Engineer: The target is an ester cyclase from Bacteroidota.

Target sequence: MDALEKNKQVVRQFYTDGWNGRKFDIVHQTHAENWVHHDNSNPNDLGGGPEGNIKRMKELVQAFPDVRFDIEDMVAENDKVVVRFVASGTHKGQFGPIPPTEKQVKMLGYITHRLENGKIVEDWVVRDTYGLMIQLGVIQPGKQ

Starting binder: ESLREYLKDEENLVEFLKKYKNSPEGVQVAEFIVLESLNEKLKEVFLDTVDKYFDWSDEAKEKLKERIREDFEEAKKEQ

Co-folded model of the target and the binder:
């Protein structure tokens, strides 16, 4: 298996086994201890390593017990794997300040994973959090 | 829906941000509602609250504040 396919396999395992299979401890295999996460919507989120990632994953599953990540596209080049995903679920638990709404939601996103030695060391994610908040009924769409 | 009306009050916005400053969803909800309001005073209250009460690094605070300023001005142009 060449290096690009190995990198794609690591990233795919994170979504299929980790997120969808609820095998959270796989993050210690798929992610480096010095893993860094860049989220354009959260300027105060600079890490926590694999344990920080697992904590946030569990928090999301608490709010959306049926959450699934579907990989719509995956492209690998050099040391990077780009995933276009759809995250979907039903809002049944407390989500930050938002009490359960029972709404079914879908959120599109793109994430670039950078890998070293077969582990994810750095991420850049963009998500449609505005669309998510509209679907949850917290805000209304802007003027057309 | 109740969050939309609740956060369009200056004192409520301050209390909410102090409570949820370490919740990404909380900060995002407040930001979206302040932008939706197009209310200069609520924007200034948000920026002041970040400065006074967020226990974030100076860099993270500035990134959030600059984003709010830029997005607020962009939203005004589209009005």
């Amino acid at each position: 298996m060449d290096a690009l396919e190995k990198n794609k396999q690591v990233v795919r395992q994170f979504y299929t086994d980790g997120w969808n299979g609820r095998k959270f401890d796989i993050v210690h295999q798929t992610h480096a201890e010095n893993w860094v996460h860049h989220d354009n919507s959260n300027p105060n989120d600079l890490g926590g390593g694999p344990e920080g990632n697992i904590k946030r994953m569990k928090e999301l599953v608490q709010a959306f017990p049926d959450v699934r990540f579907d990989i719509e596209d995956m492209v690998a080049e050099n040391d990077k794997v780009v995933v276009r995903f759809v995250a979907s679920g039903t809002h049944k638990g407390q989500f930050g300040p938002i009490p359960p709404t029972e709404k079914q939601v879908k959120m599109l996103g793109y994430i670039t994973h950078r890998l070293e030695n077969g582990k994810i060391v750095e991420d850049w994610v963009v998500r449609d959090t505005y669309g998510l908040m509209i679907q949850l009924g917290v805000i209304q769409p802007g003027k057309q | 829906e109740s969050l939309r009306e609740y956060l369009k009050d200056e004192e409520n916005l301050v209390e909410f941000l102090k409570k949820y400053k370490n919740s990404p969803e909380g900060v995002q909800v407040a930001e979206f509602i302040v932008l939706e309001s197009l209310n200069e005073k609520l924007k200034e209250v948000f920026l002041d609250t970040v400065d006074k009460y967020f226990d974030w690094s100076d860099e993270a605070k500035e990134k959030l504040k600059e984003r709010i300023r830029e997005d607020f001005e962009e939203a005004k142009k589209e009005q």

Analyst: Every structure and change in binding discussed here is a computed prediction, not a measurement.

Engineer: F16→K in the binder: good idea or bad idea for binding?

Analyst: Bad idea; predicted binding drops sharply. F16, in the binder's second helix, rests against the target's P97, a natural pairing of aromatic ring and proline. With lysine the binder has no reliable placement, so the new contacts are unknown. A charged side chain probably suits that nonpolar spot poorly.

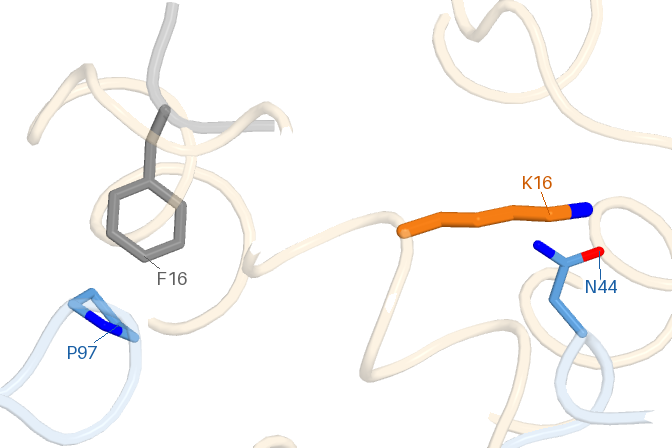
F16→K laid onto the earlier design's pose near target N44 and P97, with the old side chain gray, the new one orange and target residues blue. Only one of the repeated predictions is pictured each time, with dashes for its possible hydrogen bonds; the description keeps to bonds found in a majority of the models.

Engineer: How does W56→Q stack up against the running best?

Analyst: Far behind it in predicted binding. W56 sits in a binder loop and lies against the target's N44. Glutamine still reaches N44, but offers much less surface, and the binder's I33 loses touch with target I139.

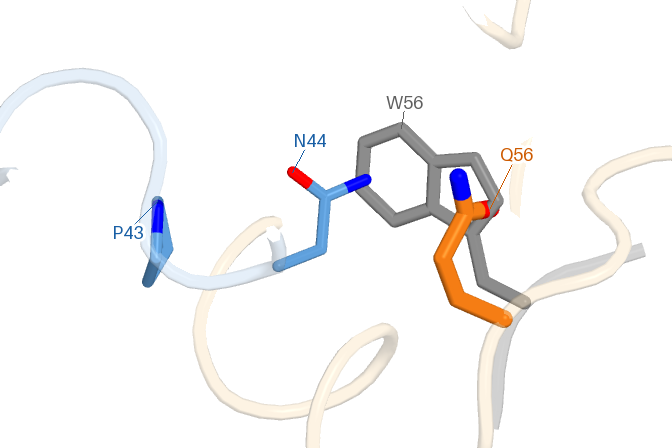
W56→Q beside target P43 and N44.

Engineer: Would W56→L likely compromise the binder's hold on the target?

Analyst: Yes, the modelled hold weakens greatly. Leucine also meets target N44, and the binder's R4 and E36 gain hydrogen bonds to the backbone of target V138 and Q140. But binder I33 and K63 come away from target I139 and P43, respectively. Being hydrophobic is apparently not enough at position 56.

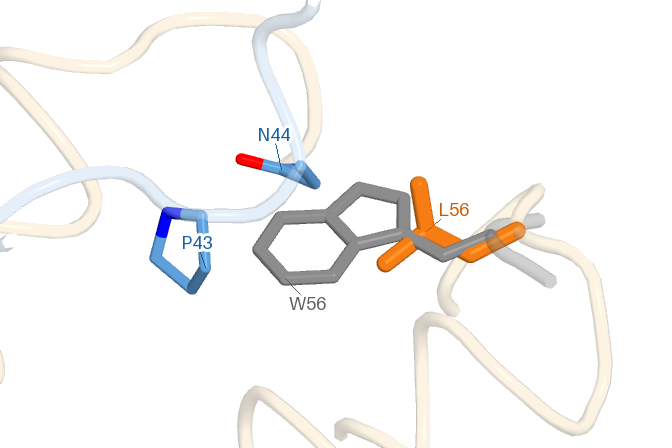
W56→L beside target P43 and N44.

Engineer: Does R4→Q make the binder stickier?

Analyst: Yes, it is predicted to be stickier. In the first helix, arginine lies along the target's V138, I139 and Q140. Glutamine instead hydrogen-bonds to the backbone of Q140, and the binder's E36 gains a hydrogen bond to target Y130. A shorter, neutral side chain may fit this exposed backbone better. This design becomes the running best.

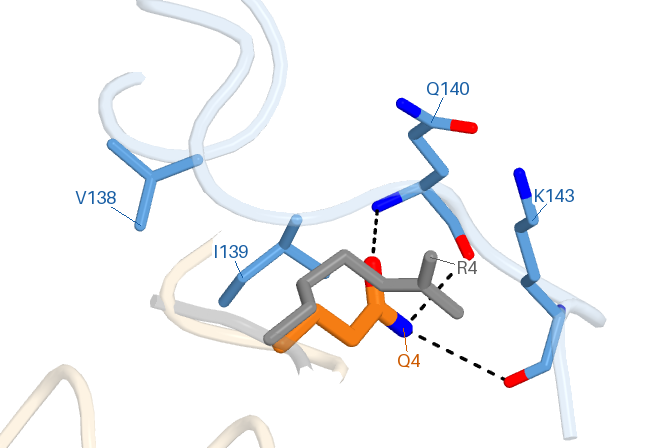
R4→Q with target V138, I139, Q140 and K143.

Engineer: Is E25→F a good idea or a bad one?

Analyst: A bad one; computed affinity falls. E25, in the third helix, leans on the target's F95. Phenylalanine adds target I98, T129, L132 and M133, a largely hydrophobic patch. However, the binder's P24 shifts from target N42 to F95 and G96, and binder Q28 leaves target T129. The bulky ring may gain its contacts by displacing its neighbours.

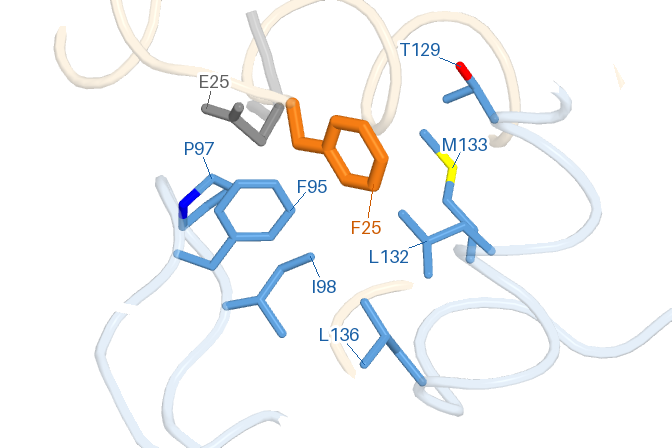
E25→F among target F95, P97, I98, T129, L132, M133 and L136.

Engineer: Where does F16→M stand against the running best?

Analyst: Behind it, by prediction. Methionine keeps the contact with target P97, but the hydrogen bonds from binder Q4 to target Q140 and from binder E36 to target Y130 disappear. Together with the lysine result, this suggests that nonpolar character helps here and a flat ring serves better than a flexible chain.

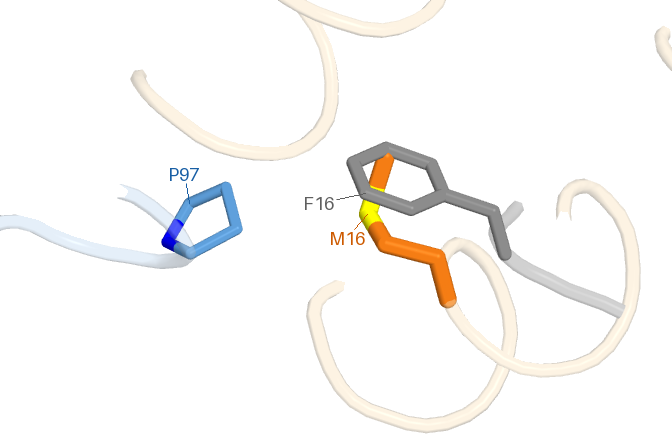
F16→M next to target P97.

Engineer: Is F32→S likely to loosen the hold?

Analyst: Yes, the predicted loss is large. From the third helix, F32 nestles among the target's T129, Y130, M133 and I139. Serine retains only I139, and binder E36 loses its hydrogen bond to target Y130. So small a side chain probably leaves this hydrophobic surface uncovered.

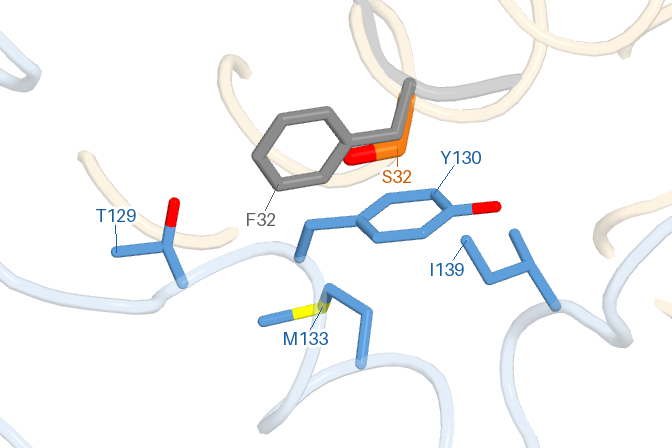
F32→S facing target T129, Y130, M133 and I139.

Engineer: Is the binder any stickier with W56→N?

Analyst: No, it is expected to be far less sticky. In the running best, tryptophan covers target P43 and N44, while asparagine only grazes N44. Binder L64 picks up target P43, but binder A60 and K63 lose it, and binder Q4's hydrogen bond goes too. All the replacements so far point to a need for tryptophan's broad ring.

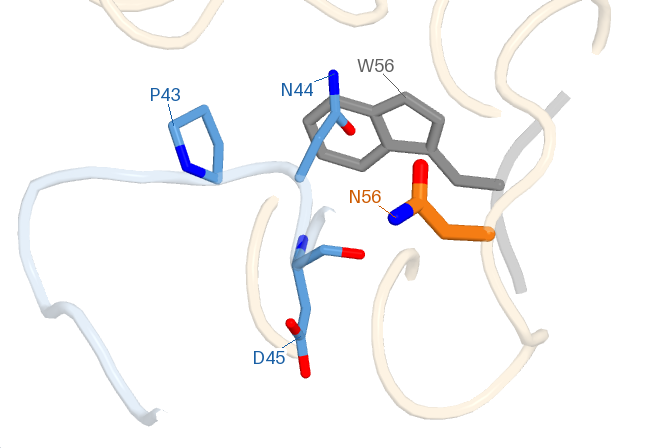
W56→N near target P43, N44 and D45.

Engineer: S37→T: good or bad for binding?

Analyst: Neither, really. Predicted binding holds steady. S37, in the third helix, just brushes the target's Q144, and threonine makes no lasting contact. Binder Q4 settles against target Q140, to no evident benefit. We keep serine.

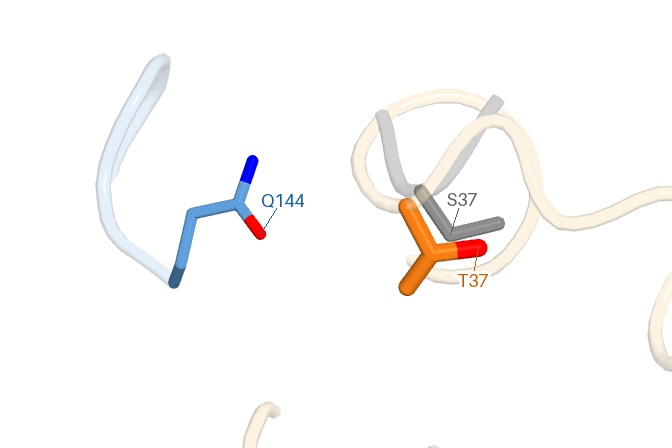
S37→T near target Q144.

Engineer: How does Q28→M compare with the running best?

Analyst: It trails in modelled binding. Q28, also in the third helix, touches target S41 and T129. Methionine keeps only T129, and the hydrogen bonds made by binder Q4 and E36 are lost. A long nonpolar chain may be a poor match beside these hydroxyl-bearing residues.

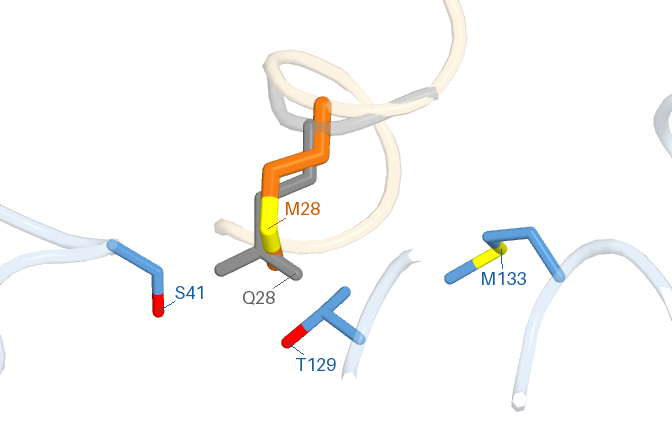
Q28→M with target S41, T129 and M133.

Engineer: Would S23→T weaken the grip?

Analyst: Unlikely; the predicted grip stays about the same. Serine, in the loop before the third helix, skims target G96 and P97, and threonine skims only G96. Such a marginal position seems indifferent to an extra methyl group. Serine stays.

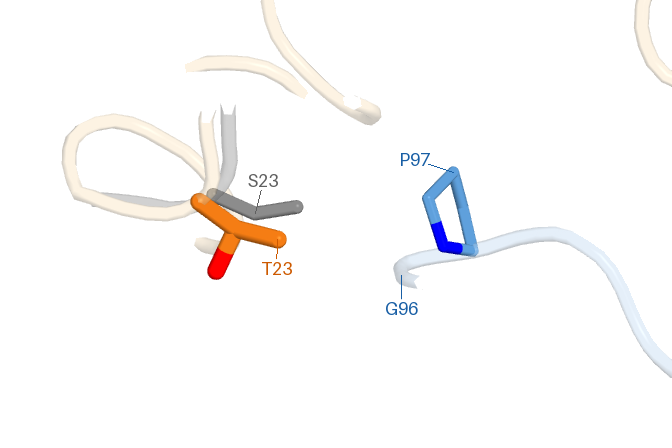
S23→T beside target G96 and P97.

Engineer: Does S37→K make it stickier?

Analyst: No, it is predicted to be much less sticky. Serine has only that faint contact with target Q144, yet with lysine no trustworthy arrangement of the complex emerges. The contacts don't explain this. Since threonine is tolerated, length or positive charge may be the trouble.

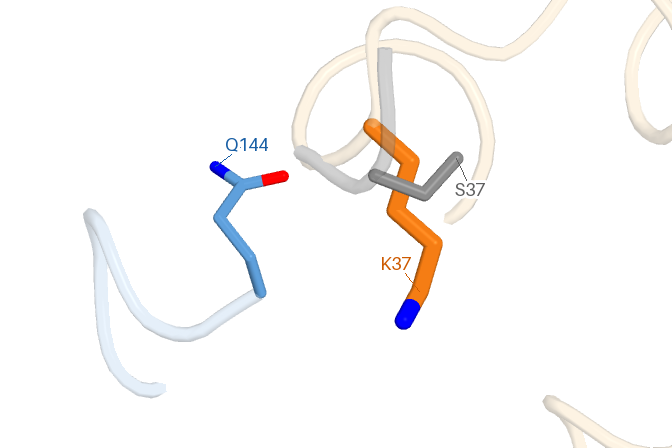
S37→K laid onto the earlier design's pose near target Q144.

Engineer: What about F32→H, good idea or bad?

Analyst: Bad; computed binding drops. Histidine keeps phenylalanine's contacts with target Y130, M133 and I139, and hydrogen-bonds to target T129. The setback is smaller than with serine, so a ring seems to help, but a hydrogen bond apparently cannot make up for lost hydrophobic character.

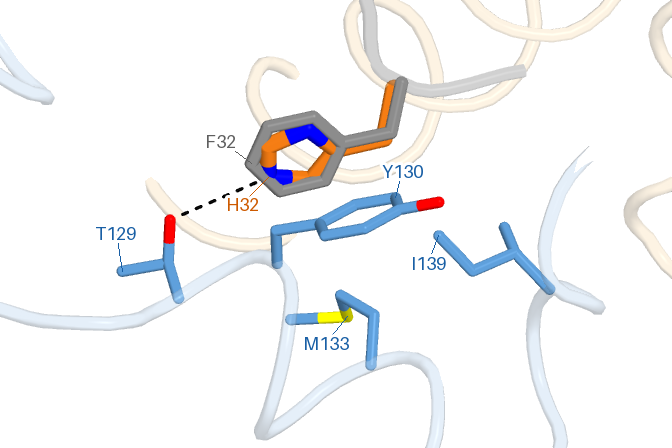
F32→H among target T129, Y130, M133 and I139.

Engineer: How does Q28→N fare against the running best?

Analyst: It comes out ahead in predicted binding. Asparagine keeps glutamine's contact with target T129 and gives up S41, so the contacts alone don't explain the gain. Methionine also loses S41, with the opposite result; perhaps a short polar side chain simply fits more easily. The running best now carries R4→Q and Q28→N.

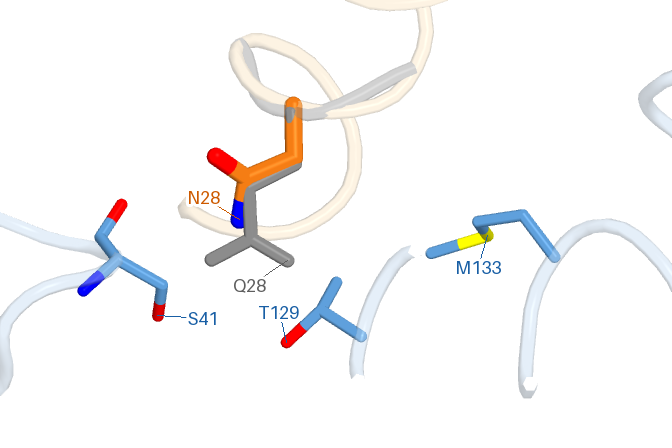
Q28→N with target S41, T129 and M133.

Engineer: Would E25→Q compromise the hold?

Analyst: Unlikely; the modelled hold is about unchanged. Glutamate here touches target F95 and M133. Glutamine keeps only F95, and binder W56 slips off target P43. The negative charge appears dispensable when the shape is preserved, but with nothing gained we keep E25.

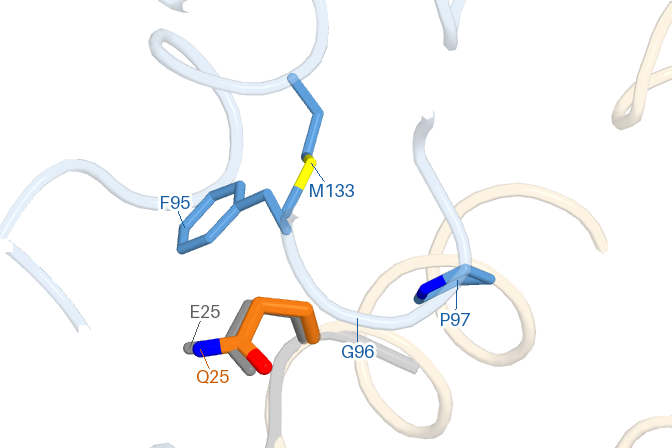
E25→Q near target F95, G96, P97 and M133.

Engineer: And is E25→S stickier?

Analyst: No, less sticky in the prediction. Serine keeps target F95 and loses M133. Glutamine does the same without penalty, so that lost contact can't be the whole reason. Serine may be too short to cover F95 as well.

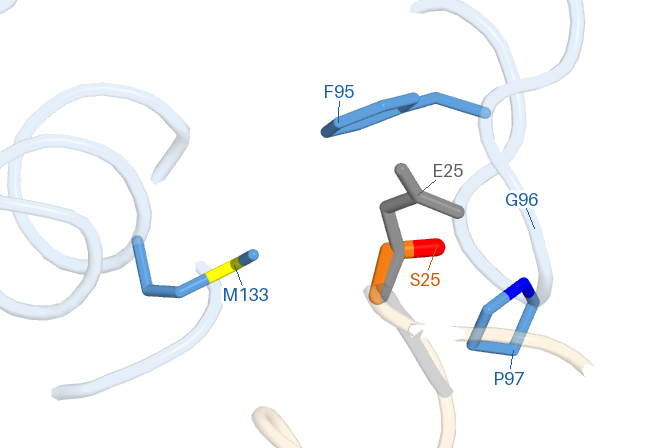
E25→S near target F95, G96, P97 and M133.

Engineer: Is E40→D good or bad for binding?

Analyst: Neither; expected affinity stays level. Position 40 lies in the binder's fourth helix, and neither acid makes a persistent contact with the target, so shortening it probably matters little. E40 remains.

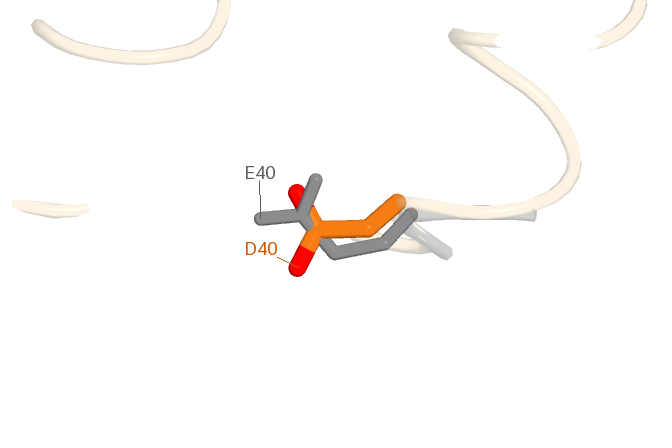
E40→D, with no target residue close enough to be drawn.

Engineer: How does E25→L measure up to the running best?

Analyst: Behind it in computed binding. Leucine adds target I98 and L132 to glutamate's F95 and M133, and the binder's Y20, P24 and N28 also find new partners. But binder P24 leaves target N42, binder F32 leaves target T129, and binder Q4 loses its hydrogen bond. As with phenylalanine, filling this patch seems to pull the rest of the interface out of place.

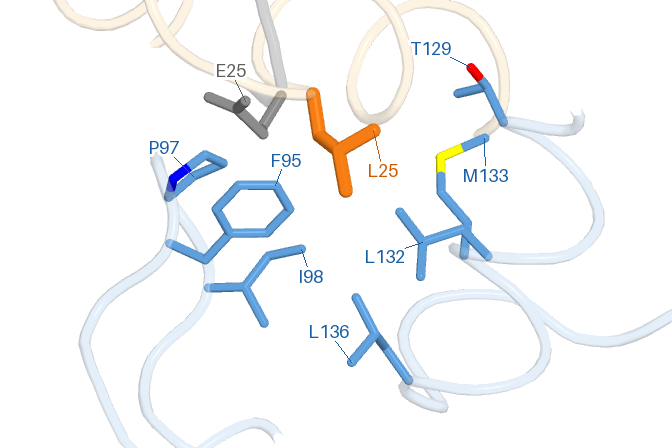
E25→L among target F95, P97, I98, T129, L132, M133 and L136.

Engineer: Is L3→M likely to hurt the hold?

Analyst: Unlikely; it is predicted to stay much the same. Leucine, in the first helix, touches target V138, whereas methionine reaches target P97. That looks like an even trade of nonpolar contacts, and we keep L3.

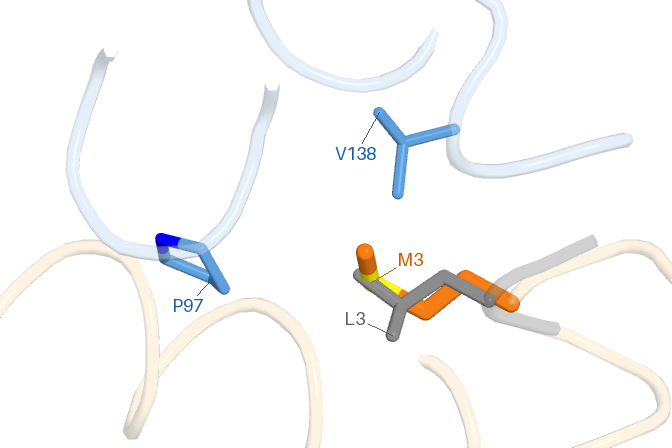
L3→M with target P97 and V138.

Engineer: Which design is best overall?

Analyst: The one with the mutations R4→Q and Q28→N. It is predicted to bind better than the start, and its modelled interface is confidently placed.

Final binder: ESLQEYLKDEENLVEFLKKYKNSPEGVNVAEFIVLESLNEKLKEVFLDTVDKYFDWSDEAKEKLKERIREDFEEAKKEQ

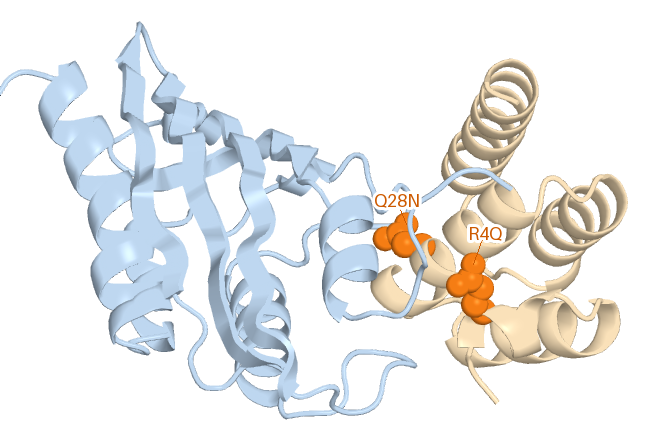
The final complex, with the target pale blue, the binder pale orange and the side chains that differ from the start as orange spheres.

Engineer: So what does this target want from a binder?

Analyst: The predictions favor large aromatic side chains at the main contacts: binder F32 against target T129, Y130, M133 and I139, binder F16 on target P97, and binder W56 over target P43 and N44. Binder V29 and I33 extend the hydrophobic cover, Y20 also meets target P97, and R67 hydrogen-bonds to the backbone of target N40 and S41, though these positions are untested.

Around that core, the predictions favor neutral amides, with binder Q4 bonding to the backbone of target Q140 and the short N28 beside target T129. Binder position 25 does best with glutamate or glutamine, while positions 3, 23, 37 and 40 tolerate the conservative swaps tried.

They argue against replacing F16, F32 or W56 with smaller or more polar residues, against lysine at 37 or methionine at 28, and against serine or a bulky hydrophobic residue at 25. Extra contacts at one position can come with weaker predicted binding when the rest of the interface shifts.